# Refining a minibinder against a MaoC-like protein, swap by swap

The target, a bacterial MaoC-like domain-containing protein: MEFQEFVEKSQALEMTYLVTQEVYDAFQKCSNDMNPLHTNEEFANQKGFPECVMYGNILNAFVSHFVGMALPSLDVMIQTQDIQFRKPIYLGDEITIKAAPEDVSEAVKIVNFKLKFYRPAEKKPELVATGHVQIGMLHDN

The starting minibinder, 92 residues long: GEEEVIEDVVVEVDDVVVKNPSFILEKVDDDSYNLYLVYTNSDGNEKIKKGSIIDQRQYEVMIEQGEKGNLKIMVFPQGGKVLVVFQLRYLR

The site centers on target residues E102, D103, V104 and S105, which lie in a strand, and the loop that follows with E106, A107 and V108. The target's strand residues Q79, T80, I110, N112 and Q134 complete it. Every structure and every verdict on binding here comes from computation, not measurement.

The binder meets this surface with three strands. On its strand 1, D8 hydrogen-bonds to target S105 and rests against A107, while V10 touches target V108. On strand 5, K72 forms a salt bridge with target D103 and a hydrogen bond to the backbone of E102, and M74 lies against target D103 and V104. Further along, F76 nestles among target D103, S105, V108, I110 and Q134, and P77 touches target T80 while its backbone hydrogen-bonds to Q134. On strand 6, L83 meets target V108, V85 meets target S105, and Q87 hydrogen-bonds to the backbone of target V104.

Each mutant is made from the parent sequence, meaning the best design so far, and is ranked against it. Its swaps carry forward only if it ranks better.

## 1. I to T at positions 48 and 53

Swapping I to T at both positions 48 and 53 gives a mutant that ranks better. Both sit on binder strand 4, and neither keeps a contact with the target before or after. Threonine is smaller and more polar than isoleucine, but the contacts do not explain the gain. Both swaps enter the parent sequence.

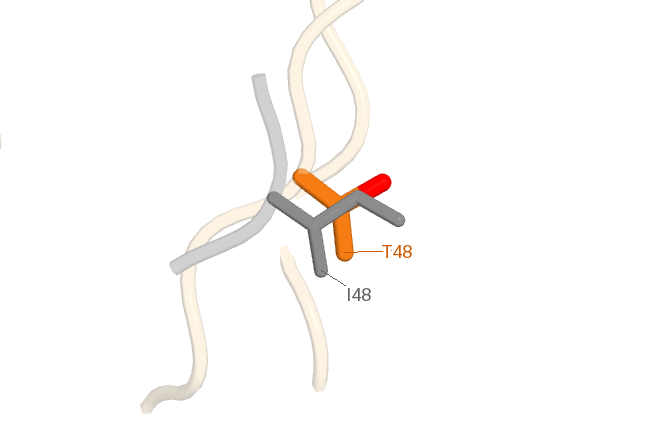
I to T at position 48, with the old side chain gray and the new one orange; target residues, blue in these close-ups, are too distant to appear. The close-ups each come from a single predicted structure, whose polar contacts are dashed; some don't hold up in repeat predictions, and the text doesn't count them.

## 2. P to Q at position 77, V to I at position 85

With P to Q at position 77 and V to I at position 85, the design ranks worse. Binder Q77 keeps proline's contact with target T80 and the backbone hydrogen bond to Q134. The larger I85 leans on target V108 instead of S105. The cost may come from that shift or from losing proline's rigidity.

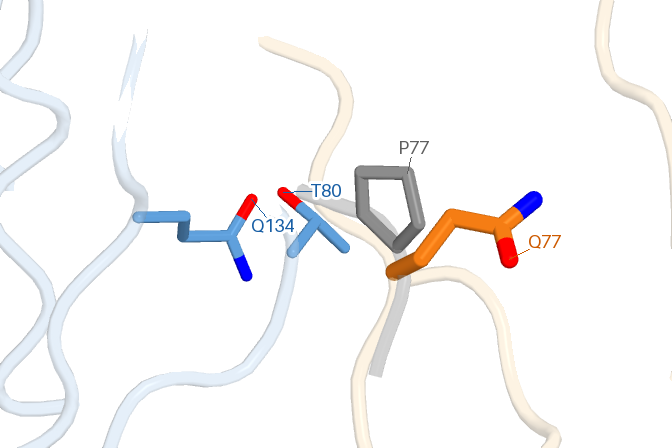
P to Q at position 77, beside target T80 and Q134.

## 3. D to E at position 8, Q to R at position 78

This mutant pairs D to E at position 8 with Q to R at position 78, and it ranks better. Binder E8 retains aspartate's contacts, settles against target S105, and adds hydrogen bonds to the backbone of E106 and A107. Its extra methylene plausibly brings the carboxylate within reach of the loop's backbone NH groups.

On strand 5, R78 touches target Q79 as the glutamine does. Elsewhere, binder M74 gains contact with target S105, and K72 loses its hydrogen bond to target E102. The new loop bonds are an attractive explanation, though neither swap is tested alone. Both are carried forward.

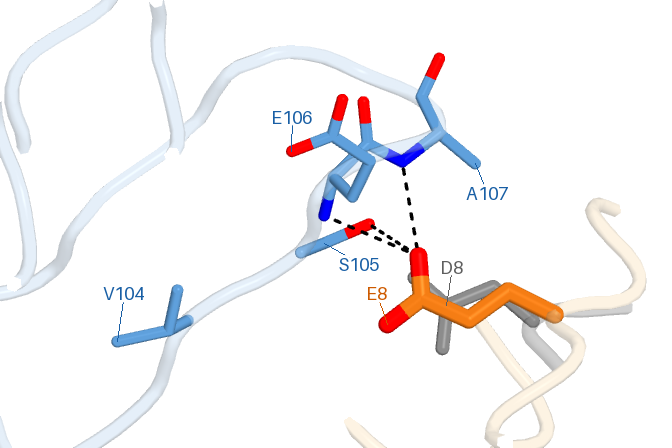
D to E at position 8, with target V104, S105, E106 and A107.

## 4. E to D at position 8, F to E at position 76

Combining E to D at position 8 with F to E at position 76 ranks far worse. The mutant has no reliable placement on the target, so any explanation rests on the parent's contacts. Aspartate shortens the reach toward the target loop, although earlier designs dock with it. Binder E76 would replace an aromatic ring with a negative charge beside the target's nonpolar V108 and I110 and acidic D103, probably a poor match.

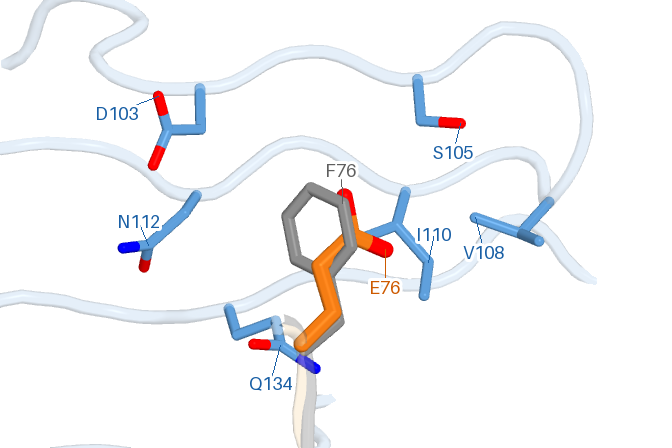
F to E at position 76, overlaid on the parent's pose among target D103, S105, V108, I110, N112 and Q134.

## 5. E to K at position 8, K to D at position 72

Two charge reversals, E to K at position 8 and K to D at position 72, leave the design ranking far worse. Its position on the target is uncertain. Lysine cannot accept hydrogen bonds from the loop as binder E8 can, and D72 would face target D103 with a like charge instead of a salt bridge. Either could do harm.

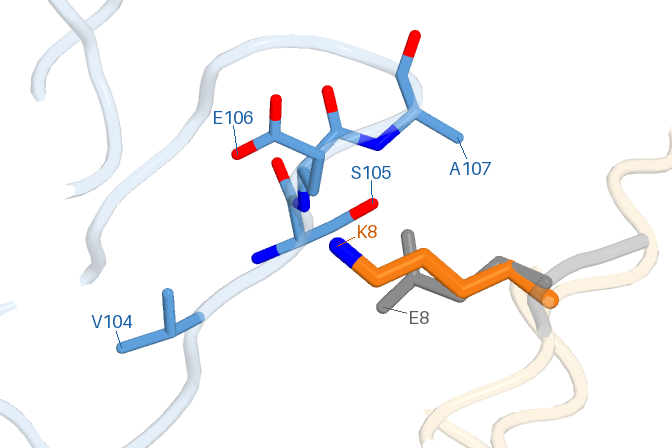
E to K at position 8, overlaid on the parent's pose near target V104 through A107.

## 6. M to E at position 74, P to V at position 77

The mutant with M to E at position 74 and P to V at position 77 ranks far worse. Binder E74 sits against target D103, acid beside acid, and lacks methionine's contacts with V104 and S105. Binder V77 preserves proline's contacts.

Neighboring binder residues adjust: V75 gains a backbone hydrogen bond to target Q134, F76 reaches target V104, and R78 leaves target Q79 for the backbone of V108. Repulsion at position 74 is a reasonable suspect, but the loss of proline may contribute.

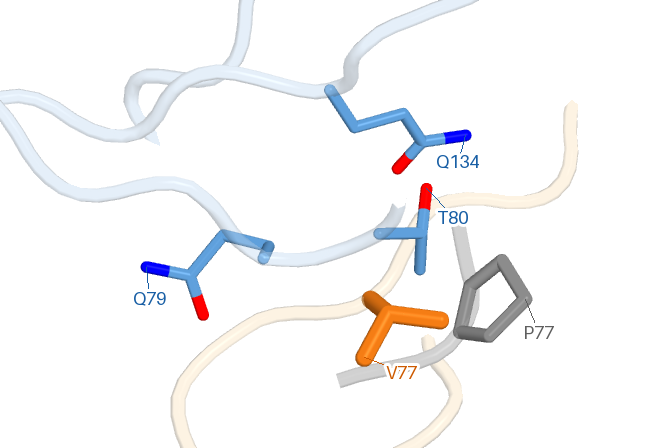
P to V at position 77, with target Q79, T80 and Q134.

## 7. M to Y at position 74, P to L at position 77

Here M to Y at position 74 accompanies P to L at position 77, and the result ranks far worse. No trustworthy complex emerges. A rigid tyrosine ring may fit poorly where flexible methionine follows target D103 through S105, and leucine removes proline's backbone constraint near target T80.

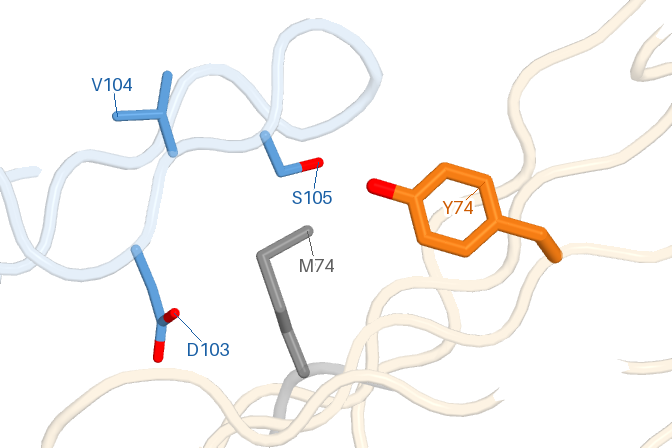
M to Y at position 74, overlaid on the parent's pose beside target D103, V104 and S105.

## 8. F to W at position 76, R to A at position 78, Q to F at position 87

Together, F to W at position 76, R to A at position 78 and Q to F at position 87 rank far worse. The bulkier W76 reaches target N112 but gives up V108, and the short A78 only grazes target Q79. Binder F87 rests on target S105, whereas glutamine lies near V104.

Binder V85 also shifts from target S105 to V108, and M74 loses target V104 and S105. The larger rings may disturb the fit along this target strand, though no single swap can be blamed.

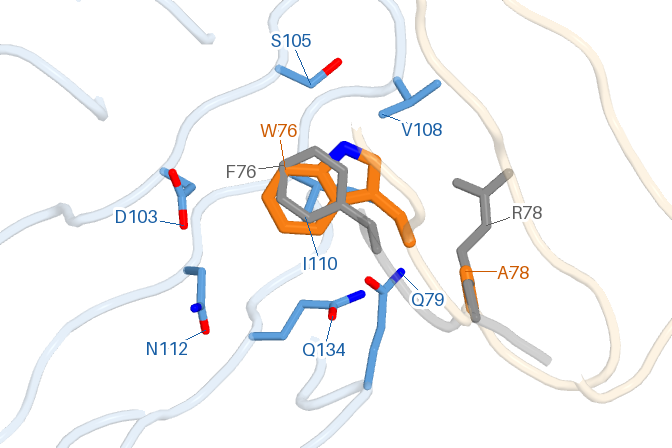
F to W at position 76 and R to A at position 78, with target Q79, D103, S105, V108, I110, N112 and Q134.

## 9. P to M at position 77, Q to I at position 87

Swapping P to M at position 77 and Q to I at position 87 makes the design rank far worse. Binder M77 keeps the backbone bond to target Q134 but loses T80, and I87 lacks even glutamine's light contact with target V104. Binder R78 gains a hydrogen bond to the backbone of target V108, which apparently does not compensate.

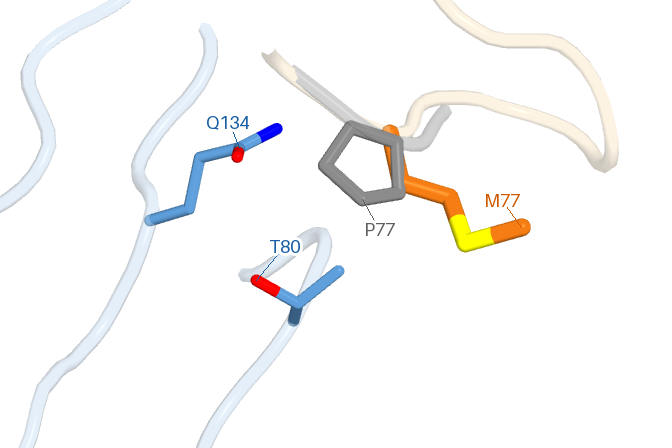
P to M at position 77, beside target T80 and Q134.

## 10. M to N at position 74, V to S at position 85

After M to N at position 74 and V to S at position 85, the mutant ranks far worse. It cannot be placed with confidence. In the parent sequence, these two nonpolar side chains together cover target D103 through S105, and smaller, polar replacements probably cover that stretch less well.

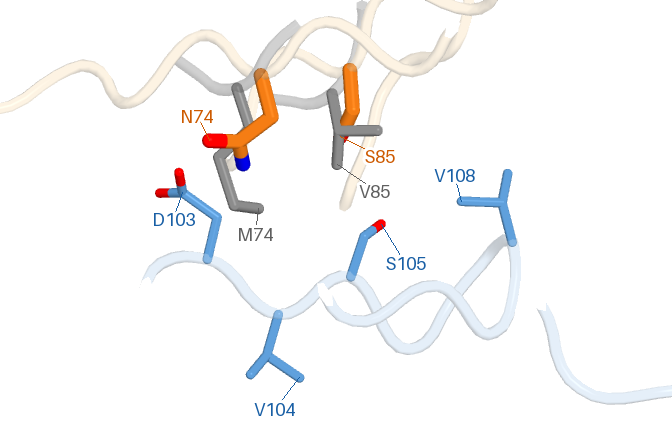
M to N at position 74 and V to S at position 85, with target D103, V104, S105 and V108.

## 11. E to I at position 8, L to F at position 83

The pairing of E to I at position 8 with L to F at position 83 ranks worse. Isoleucine's side chain cannot hydrogen-bond, and it holds no lasting contact with the target. Binder F83 still meets target V108. Meanwhile, the binder's neighboring E7 steps in, bonding to target S105 and the backbone of E106. This substitute may soften the loss, and it suggests that the loop favors a carboxylate.

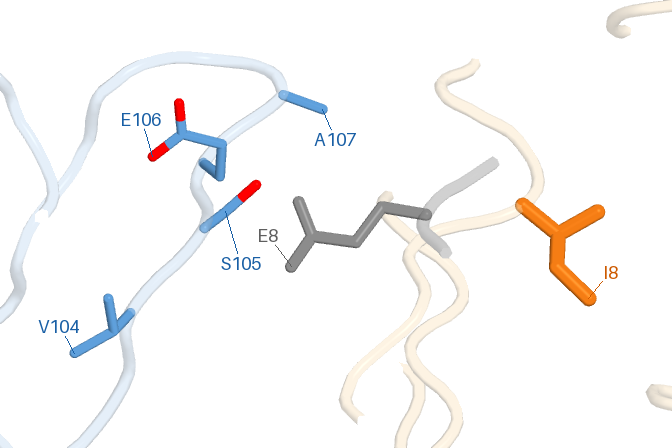
E to I at position 8, with target V104 through A107.

## 12. D to E at positions 14 and 15, L to I at position 91

With D to E at positions 14 and 15 and L to I at position 91, the design ranks better. The first two lie in a binder loop and the third on strand 6, all without stable target contact before or after. Binder K72 regains its hydrogen bond to the backbone of target E102, but the contacts do not reveal how these swaps bring that about. All three join the parent sequence.

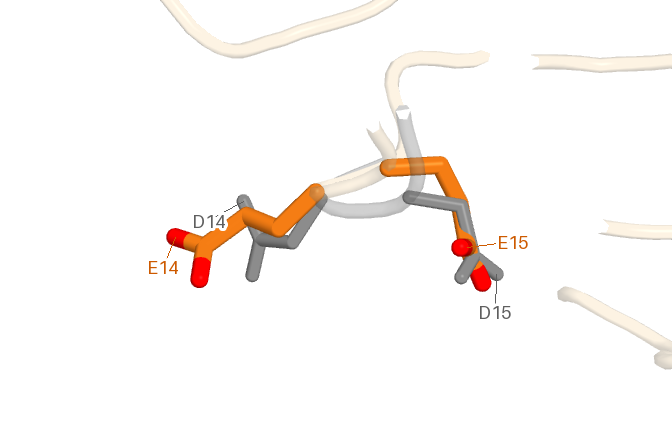
D to E at positions 14 and 15, with no target residue near enough to show.

## 13. P to R at position 77, L to T at position 83

A mutant carrying P to R at position 77 and L to T at position 83 ranks far worse. Its binding geometry is unresolved. Arginine puts a long, charged chain where compact proline meets target T80, and threonine offers target V108 less nonpolar surface than leucine. Both may matter.

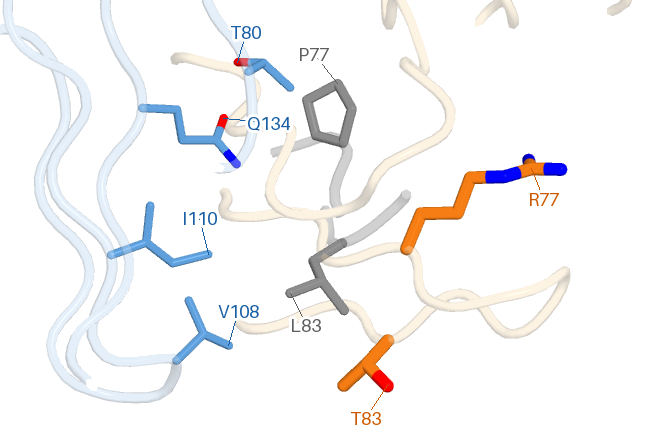
P to R at position 77 and L to T at position 83, overlaid on the parent's pose with target T80, V108, I110 and Q134.

## 14. E to N at position 8, F to Y at position 76

When E to N at position 8 joins F to Y at position 76, the design ranks far worse. The prediction settles on no dependable arrangement. Asparagine lacks glutamate's charge and reach toward the target loop, while tyrosine may push a hydroxyl into the partly nonpolar patch around target V108 and I110. Their effects cannot be separated.

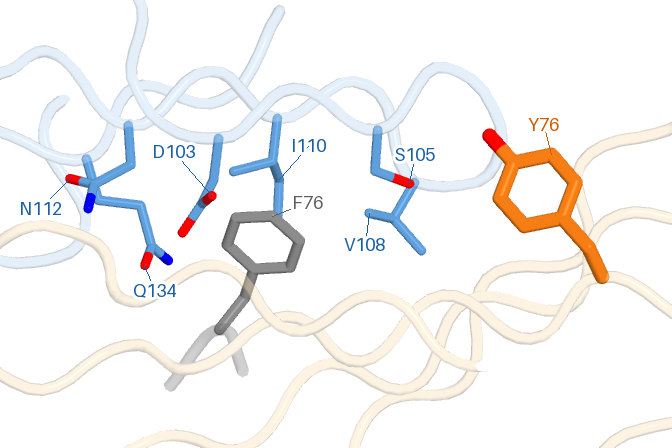
F to Y at position 76, overlaid on the parent's pose among target D103, S105, V108, I110, N112 and Q134.

## 15. V to W at position 10, V to L at position 75

Enlarging two side chains, V to W at position 10 and V to L at position 75, ranks far worse. Binder W10 still touches target V108 and finds no new partner. On strand 5, L75 loses valine's faint contact with target Q134, and nearby P77 parts from target T80. The added bulk may nudge the binder out of position.

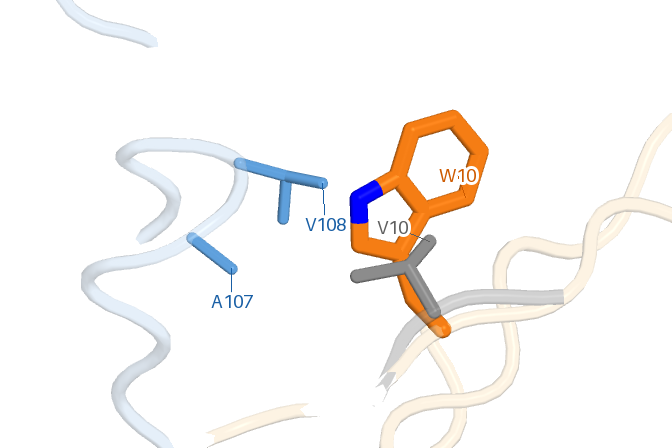
V to W at position 10, beside target A107 and V108.

## 16. E to R at position 8, V to I at position 75, Q to N at position 87

This mutant combines E to R at position 8, V to I at position 75 and Q to N at position 87, and ranks far worse. No reliable contacts can be read from it. Arginine probably cannot replace glutamate as an acceptor at the target loop, and the shorter N87 may fall short of the backbone of target V104. Binder I75 adds bulk where valine only brushes target Q134.

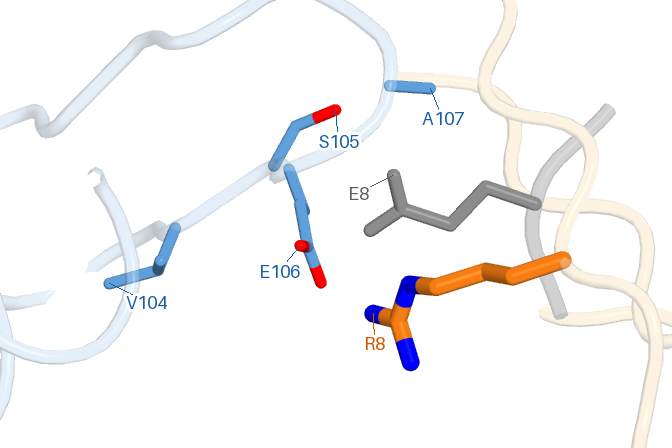
E to R at position 8, overlaid on the parent's pose near target V104 through A107.

## The best design and what the target favors

The best design overall is mutant 12: GEEEVIEEVVVEVEEVVVKNPSFILEKVDDDSYNLYLVYTNSDGNEKTKKGSTIDQRQYEVMIEQGEKGNLKIMVFPRGGKVLVVFQLRYIR

It ranks far better than the start, and its interface is predicted with confidence. It carries D to E at positions 8, 14 and 15, I to T at positions 48 and 53, Q to R at position 78, and L to I at position 91.

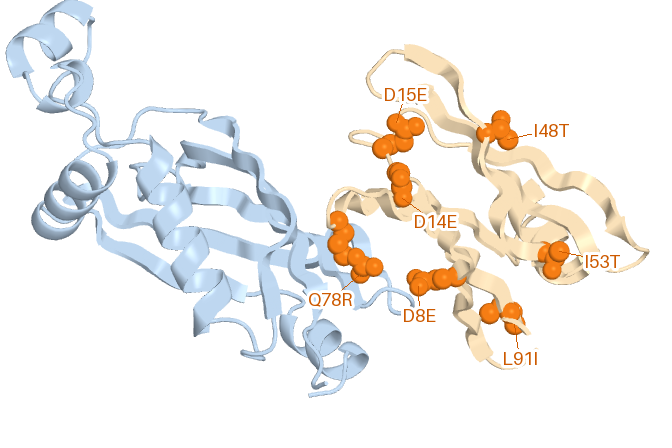
The final complex, with the target pale blue, the binder pale orange, and side chains that differ from the start as orange spheres.

Because every mutant combines swaps, the lessons for single positions are inferences, and the gains from swaps outside the interface remain unexplained.

The predictions favor a mostly nonpolar binder center of closely fitted size: F76 against target V108 and I110, flexible M74 along target D103 through S105, and compact P77 by target T80 and Q134. Modest aliphatic side chains support it, with V10 and L83 on target V108 and V85 on target S105.

Around that center, they favor matched polar partners. These are glutamate at binder position 8 for target S105 and the loop backbone, lysine at 72 for target D103, and glutamine at 87 for the backbone of target V104. A long polar side chain at 78 maintains contact with target Q79.

For predicted affinity, avoid acids facing target D103, loss of the carboxylate at binder position 8, replacement of P77, and bulkier or more polar side chains in the nonpolar center.